Target, an integrase family protein from Alphaproteobacteria: MEIRADRSDLPADSGVLKTVKLVDLMIRYRAEVTPKKRGGKIEDSVLAQMLRDPICKLPLSQLGTTDFARYRDRRLACVAPTTLKRQLNPIQHMFEVAKRDWALPITNNPIKALRFSAKMRMRTRRLRPGELHRLLKATRLCRNRAIAQIIQFALATSMRRGEIADMQWKDLDLKRRLLTIPVTKNGHARTIPLSNDAVKALPRRCSIEGRVFSMTGNAIHLSWDRITERAGIDDLRFHDLRHEAISRFFELGLTIPEVATISGHRDATMLLRYAHATSSAVFKKLNRVAA

Starting binder, a 91-residue minibinder: MSDLKGYVNTDENGILSIIMDEDMEELLELLFKDDIKDLNNIDDDVLDILEFAQFVLEEAFEKGIKNIIYEKKDGKLIIEISLKDFEKLFK

Co-folded model of the target and the binder:
């Protein structure tokens, strides 16, 4: 039986990994490697941000993929998965440099096994606690107050921004709670049911004809930019309200065909990423109800 | 651009195709860069296609799927993956 001397369970090399911390590697990398790179100033700033995280206090012997997964999850509350993946590239390289050039007995690169699949499969920006309240509060400073109703209507229906902007009173049947959405260039015509929340978000009817909301798609876009700035939210698009609504439909137990009918997706395979994400959300709901 | 078009199609041979105007590649690059503000004025139906394309490409790369087509042809950007490989993106 052959036993390699560089394995982590061997006494001679495991001792250094118990004393060397992630912070020690990062300080050395920032001093010796980062300055030699194109864009090294930006990389250095990203590494300095990571140095403030508790993960950097861990000895290398205690540092594994699970610890980076927790770091990933903390960061995904603030940044997109693709951004975080790019920010972790220097860390992955740092472990290779430490193994190759600094002769540390590192046998497994903990970043290499790290997965973004749960967050990237959802590839949806969900609303965080308090964000809807902050958005709606920020709408109070808008000249056209219809934007507050439009946000709530988007969240209730998953409708596209252009579809909401183009809504006509003639296409609403409030007694049956049905809305007919005409064909768009990339979508198909559909008739959808309106929930209580969707009906509550409608303005008062002042005419039997004309537009339901007094905002164009461009006006919605411009108002959204101002509202998110006022609310201190820099990573949320209006389109993300559509993602939130679709995610909520699956959490309610709607099937893929039912959601496709409401959302207006031509090919239901586009909804599979949302459906695969709902099992975790269902588990959380069951636990809340049982409490 | 209000004239941009794309769609998703699954054929009888089990090939999922994402087909979009070639000019949408620049917008897809903005998604990969996470330039959220540059995308706020883009129509939702265009974003539906772009975000689905991003999901397929990123997950295929992450999972090491090699049999994916990415080509420009006749003014279109075409991304193709078998349904068998597409199912792997969810594992």
């Amino acid at each position: 039986m052959e036993i390699r001397a560089d394995r982590s369970d061997l006494p001679a090399d495991s001792g250094v990994l118990k004393t060397v911390k992630l912070v020690d590697l990062m300080i050395r990398y920032r001093a010796e490697v980062t300055p030699k790179k194109r864009g090294g100033k930006i990389e250095d700033s990203v590494l300095a941000q990571m140095l403030r995280d508790p993960i950097c206090k861990l000895p290398l012997s205690q540092l594994g993929t699970t610890d980076f997964a927790r770091y990933r999850d903390r960061r995904l509350a603030c940044v997109a998965p693709t951004t975080l993946k790019r920010q972790l590239n220097p860390i992955q390289h740092m472990f290779e440099v430490a193994k190759r050039d600094w002769a540390l007995p590192i046998t497994n690169n903990p970043i290499k096994a790290l997965r973004f699949s749960a967050k990237m499969r959802m590839r949806t920006r969900r609303l965080r606690p308090g964000e809807l309240h902050r958005l709606l509060k920020a709408t109070r400073l808008c000249r056209n107050r219809a934007i507050a109703q439009i946000i709530q209507f988007a969240l209730a229906t998953s409708m596209r921004r252009g579809e909401i902007a183009d809504m006509q009173w003639k296409d609403l049947d409030l007694k049956r709670r049905l809305l007919t959405i005409p064909v768009t260039k990339n979508g198909h015509a559909r008739t959808i049911p309106l929930s209580n929340d969707a009906v509550k978000a409608l303005p008062r009817r002042c005419s039997i004809e004309g537009r339901v909301f007094s905002m164009t798609g461009n006006a919605i876009h411009l108002s959204w930019d101002r509202i998110t700035e006022r609310a201190g939210i820099d990573d949320l698009r209006f389109h993300d309200l559509r993602h939130e609504a679709i995610s909520r439909f699956f959490e309610l137990g709607l099937t893929i065909p039912e959601v496709a009918t409401i959302s207006g997706h031509r090919d239901a395979t586009m909804l599979l990423r949302y459906a695969h994400a709902t099992s975790s959300a269902v588990f959380k709901k069951l636990n809340r109800v049982a409490a | 651009m209000s004239d941009l078009k794309g769609y998703v199609n699954t054929d009888e041979n089990g090939i999922l195709s994402i087909i979009m105007d070639e000019d949408m590649e620049e917008l897809l690059e903005l998604l990969f860069k996470d330039d959220i503000k540059d995308l706020n004025n883009i129509d939702d139906d265009v974003l539906d296609i772009l975000e689905f394309a991003q999901f397929v490409l990123e997950e295929a790369f992450e999972k090491g799927i090699k049999n994916i087509i990415y080509e420009k042809k006749d003014g279109k950007l075409i991304i193709e993956i078998s349904l068998k490989d597409f199912e792997k993106l969810f594992k």

The site is rich in basic side chains. The binder's second helix lies along the target's Arg160, Arg237, His239, Arg242, His243 and Arg273, with nonpolar contacts nearby at Met270 and Leu272. All structures and binding effects here come from computation rather than experiment. Each step alters the incumbent, the best design so far.

## Step 1: F90M

Problem: Phe90, in the binder's third helix, rests against the target's Leu272, Arg273 and His276, and its backbone hydrogen-bonds to Arg121. True or false: F90M strengthens binding.

Solution: False; predicted binding is essentially unchanged, and the incumbent stays. Methionine retains only the Leu272 and Arg273 contacts, which suggests the ring is dispensable.

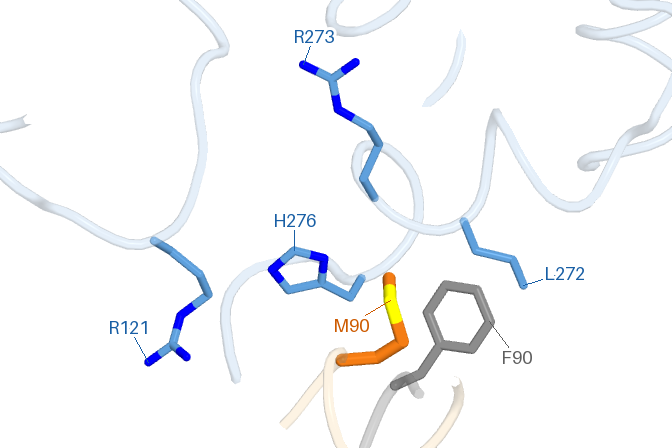
F90M beside target Arg121, Leu272, Arg273 and His276, with the old side chain gray, the new one orange and target residues blue. The close-ups each come from a single predicted structure, whose polar contacts are dashed; some don't hold up in repeat predictions, and the text doesn't count them.

## Step 2: E62I

Problem: The binder's Glu62, in helix 2, grazes the target's Lys85, Arg115 and Phe116. Where does E62I stand relative to the incumbent?

Solution: Level in predicted binding, so it is not kept. Isoleucine only brushes Lys85, and the charge probably contributes little at this distance.

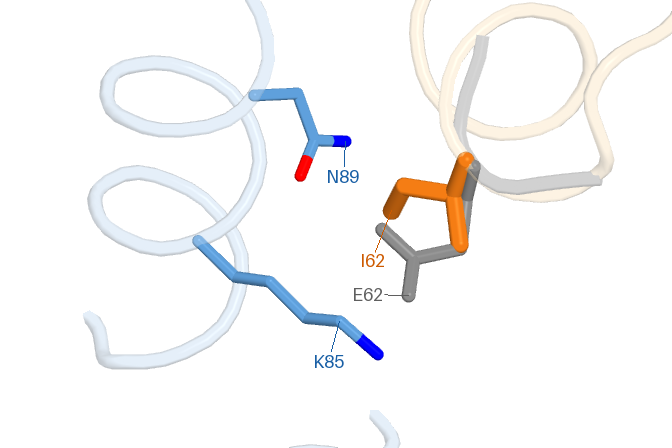
E62I with target Lys85 and Asn89.

## Step 3: K91P

Problem: The binder's terminal Lys91 just reaches the target's Arg121. Is K91P a good or bad idea for binding?

Solution: Neither, really. Modelled binding holds steady, and lysine stays. Proline makes no lasting target contact, but there was apparently little to lose.

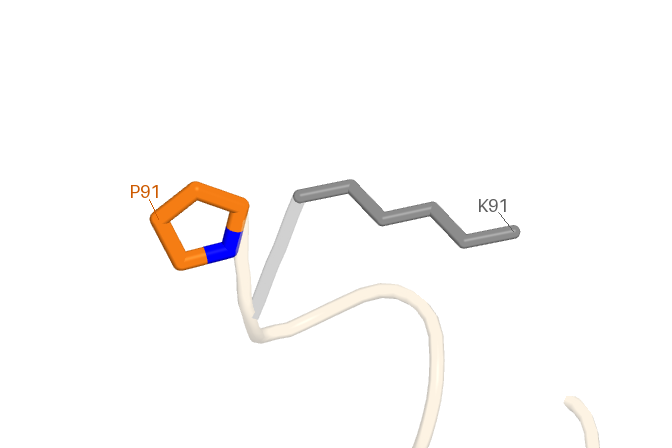
K91P, with no target residue near enough to draw.

## Step 4: E51L

Problem: The binder's Glu51, in helix 2, forms salt bridges with the target's Arg237 and Arg273 and hydrogen bonds with His239 and His243, though it lies near Asp240. True or false: E51L strengthens binding.

Solution: False; predicted binding gets much weaker, and the replacement is dropped. Leucine leans on Arg237 and His243 but offers neither charge nor hydrogen-bond acceptors. Losing that network likely outweighs any relief from Asp240.

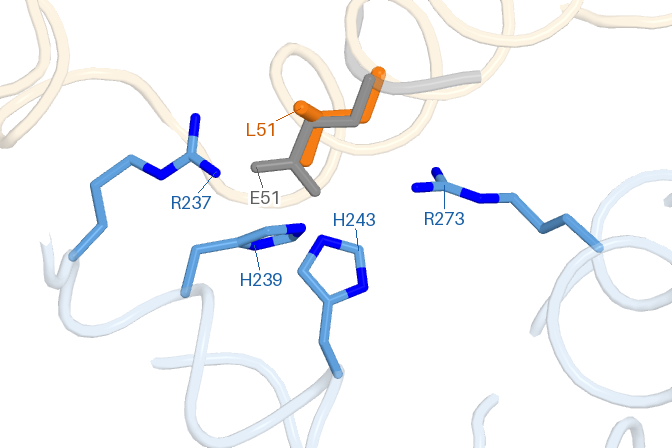
E51L amid target Arg237, His239, His243 and Arg273.

## Step 5: E51V

Problem: E51V puts a shorter, branched side chain among the same target arginines and histidines. Where does this variant stand?

Solution: Far behind the incumbent in predicted binding, so Glu51 stays. No reliable bound arrangement emerges. Like leucine, valine cannot supply the polar bonds this pocket seems to need.

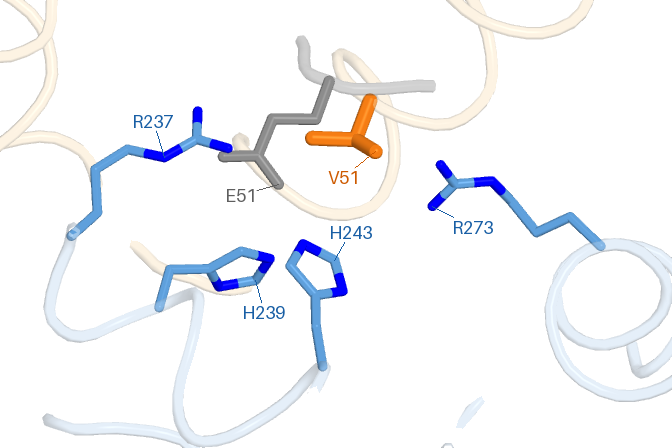
E51V with target Arg237, His239, His243 and Arg273.

## Step 6: D35G, N40D and Y70E

Problem: The binder's loop residue Asp35 and strand residue Tyr70 have no persistent target contacts. Its loop residue Asn40 hydrogen-bonds to the target's Asp225 and, through its backbone, Arg161. Are D35G, N40D and Y70E together a good or bad idea?

Solution: Good idea; predicted affinity rises, and all three enter the incumbent. The binder shifts, and Glu70 forms a salt bridge with the target's Arg86. Asp40 keeps the Arg161 bond and meets His221, though it faces Asp225's like charge, while Gly35 makes no steady contact. The binder's Glu29 now engages the target's Val79, Ala80 and Thr83. This wider footprint may explain the gain, but no single replacement can be credited.

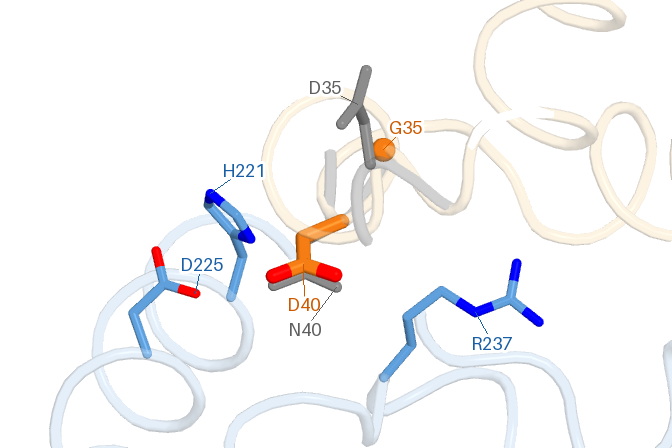
N40D and D35G with target His221, Asp225 and Arg237.

## Step 7: D45L, E51K and F90Q

Problem: The binder's Asp45, in helix 2, lies against the target's Arg160. Glu51 holds its arginine and histidine network, and Phe90 contacts Leu272, Arg273 and His276. True or false: combining D45L, E51K and F90Q strengthens binding.

Solution: False; computed binding is far weaker, and all three are discarded. The model cannot place the binder with confidence. Lysine between two target arginines is the likely culprit, given the earlier results at position 51, though the effects are not separated.

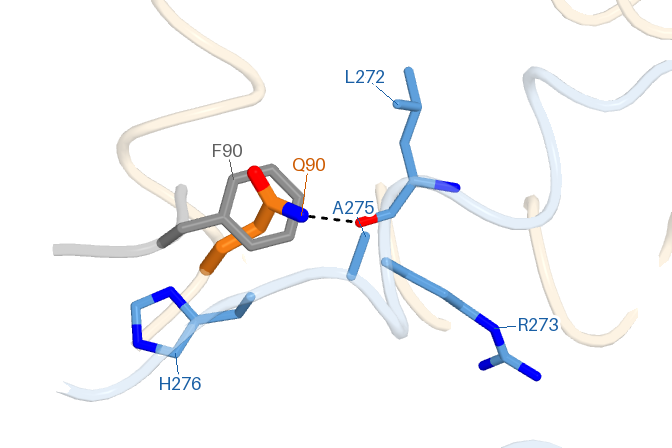
F90Q with target Leu272, Arg273, Ala275 and His276.

## Step 8: F32L

Problem: The binder's Phe32, in helix 1, sits against the target's Thr82. Where does F32L stand relative to the incumbent?

Solution: Ahead in predicted binding, and it becomes the incumbent. Leucine only skims Ala80, Thr82 and Thr83, but the binder's Lys33 gains a hydrogen bond to the target's Ala77 backbone, and its Thr10 gains one to Thr269. The smaller side chain may let the binder settle closer.

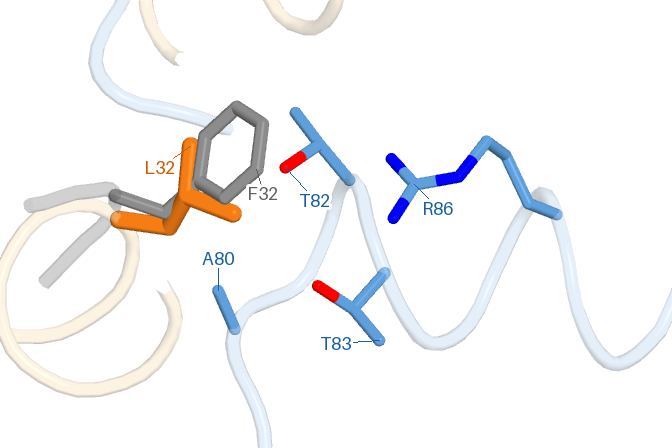
F32L near target Ala80, Thr82, Thr83 and Arg86.

## Step 9: E29S

Problem: The binder's Glu29, in helix 1, touches the target's Val79 and hydrogen-bonds to Thr83 and the Ala80 backbone. Is E29S a good or bad idea?

Solution: Bad idea; predicted binding drops, so Glu29 stays. Serine holds none of these contacts, probably because it is too short to reach.

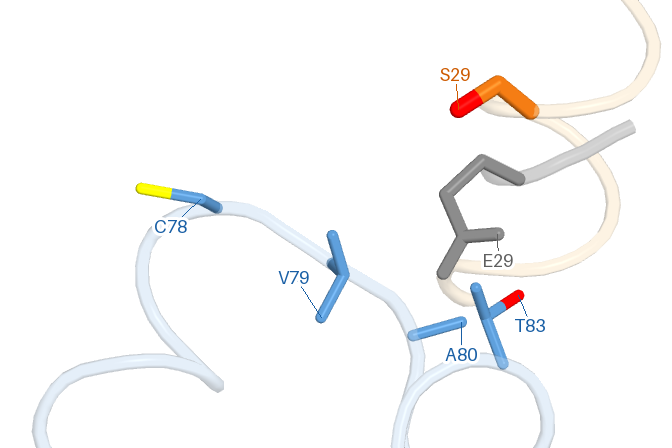
E29S with target Cys78, Val79, Ala80 and Thr83.

## Step 10: I36G

Problem: The binder's loop residue Ile36 presses against the target's Arg237. True or false: I36G strengthens binding.

Solution: True, modelled binding improves, and Gly36 joins the incumbent. Its backbone hydrogen-bonds to Arg237. The binder's Asp40, Asn41 and Gln54 gain hydrogen bonds to the target's His221, Asn218 and Arg121 backbone, respectively, while the binder's Thr10 loses its bonds to Asp267 and Thr269. Removing the side chain plausibly lets the loop fit more closely.

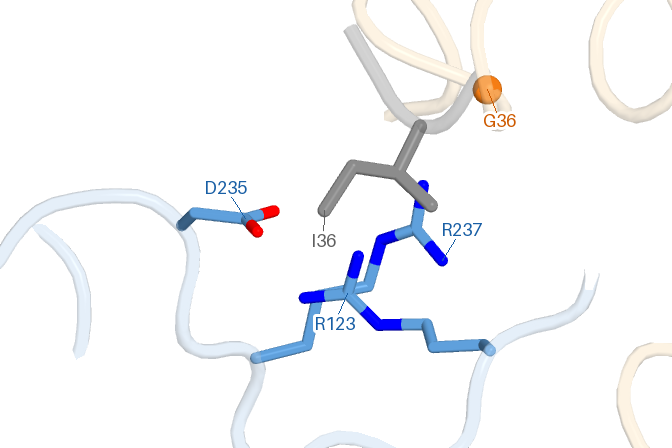
I36G with target Arg123, Asp235 and Arg237.

## Step 11: E80V

Problem: The binder's Glu80, in strand 4, forms a salt bridge with the target's Arg38. Where does E80V stand?

Solution: Level with the incumbent in predicted binding, and not adopted. Valine still touches Arg38, as the binder's Glu71 now does. With contacts also gained and lost elsewhere, this salt bridge appears replaceable.

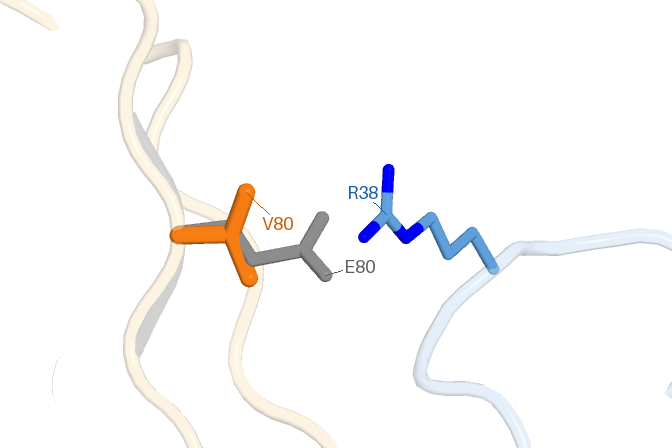
E80V beside target Arg38.

## Step 12: D3N

Problem: Asp3, in the binder's opening loop, has only slight contact with the target's Lys185. Is D3N a good or bad idea?

Solution: Neither; computed binding holds steady, and Asp3 stays. Asparagine has no stable target partner, so the original charge pairing was probably too loose to matter.

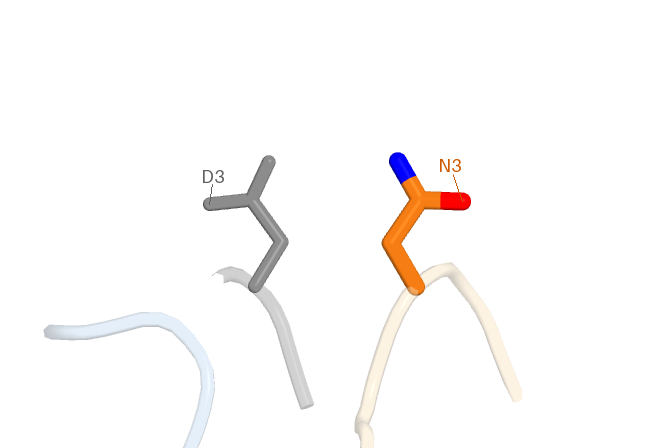
D3N, with no target residue within drawing range.

## Step 13: F90V

Problem: The binder's Phe90 now contacts the target's Leu272, Arg273 and His276, with a backbone hydrogen bond to His276. True or false: F90V strengthens binding.

Solution: False; predicted binding barely changes, and the incumbent stands. Valine keeps only the Leu272 contact. As with methionine, a smaller nonpolar side chain seems sufficient.

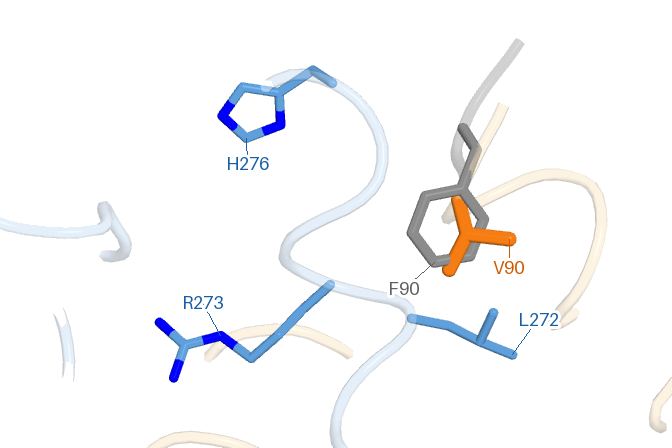
F90V with target Leu272, Arg273 and His276.

## Step 14: E58R, E59D and F86A

Problem: In binder helix 2, Glu58 lies along the target's Met120, Arg121 and Met122, hydrogen-bonding to the backbone of the latter two, and Glu59 touches Met120. In helix 3, Phe86 meets the target's Leu272. Where does the variant with E58R, E59D and F86A stand?

Solution: Behind the incumbent in predicted binding, so none is kept. Arg58 engages only Met120, including a hydrogen bond to its backbone, while Asp59 and Ala86 lose hold of the target. The binder's Lys33 also sheds contacts. Any of these losses could contribute.

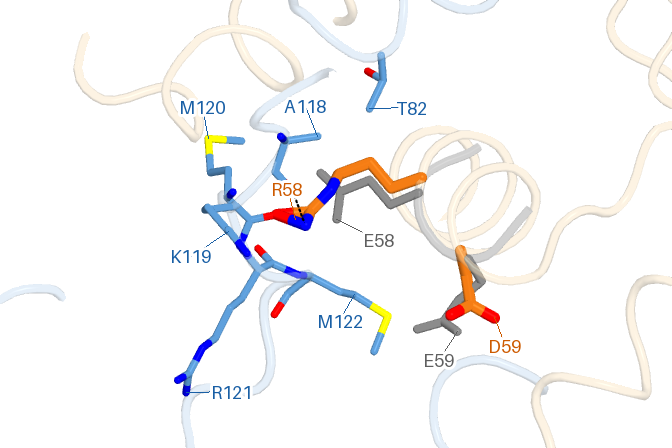
E58R and E59D near target Met120, Arg121 and Met122.

## Step 15: L16I

Problem: The binder's Leu16, in strand 2, rests on the target's Thr269. Is L16I a good or bad idea?

Solution: Neither; expected binding is about the same, and Leu16 stays. Isoleucine touches Thr269 only lightly, but the binder's Thr10 gains hydrogen bonds to Thr269 and Asp267, perhaps offsetting losses elsewhere.

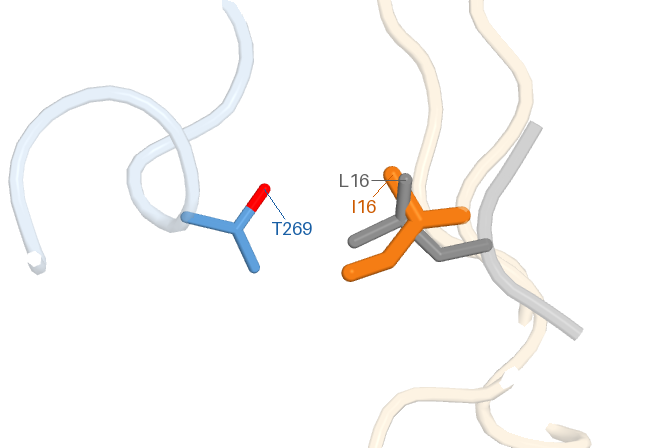
L16I beside target Thr269.

## What the target wants

The best design carries F32L, D35G, I36G, N40D and Y70E, and is predicted to bind far better than the start: MSDLKGYVNTDENGILSIIMDEDMEELLELLLKDGGKDLDNIDDDVLDILEFAQFVLEEAFEKGIKNIIEEKKDGKLIIEISLKDFEKLFK

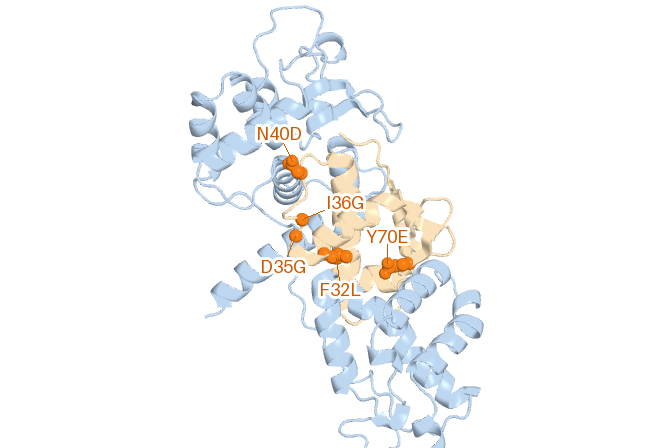
The final complex, with the target pale blue, the binder pale orange and the changed side chains as orange spheres.

The predictions favor acidic side chains facing this basic surface. The binder's Glu51 has the strongest support, sitting among the target's Arg237, Arg273, His239 and His243. Its Asp43, Asp45, Asp48 and Glu70 form further salt bridges, though none is tested alone. Glutamate also suits binder position 29, where it reaches the target's Ala80 and Thr83, and Glu58 supplies bonds to the backbone of the target's Arg121 and Met122.

Less bulk is favored at two binder positions: leucine at 32, and glycine at 36, whose backbone meets the target's Arg237. The binder's Phe52 and Phe86 provide nonpolar contact with the target's Met270 and Leu272, while position 90 accepts smaller nonpolar residues. Binder positions 3, 16, 62, 80 and 91 tolerate the replacements tried.

The predictions argue against nonpolar, and probably positive, residues at 51, against shortening Glu29 to serine, and against combining E58R, E59D and F86A.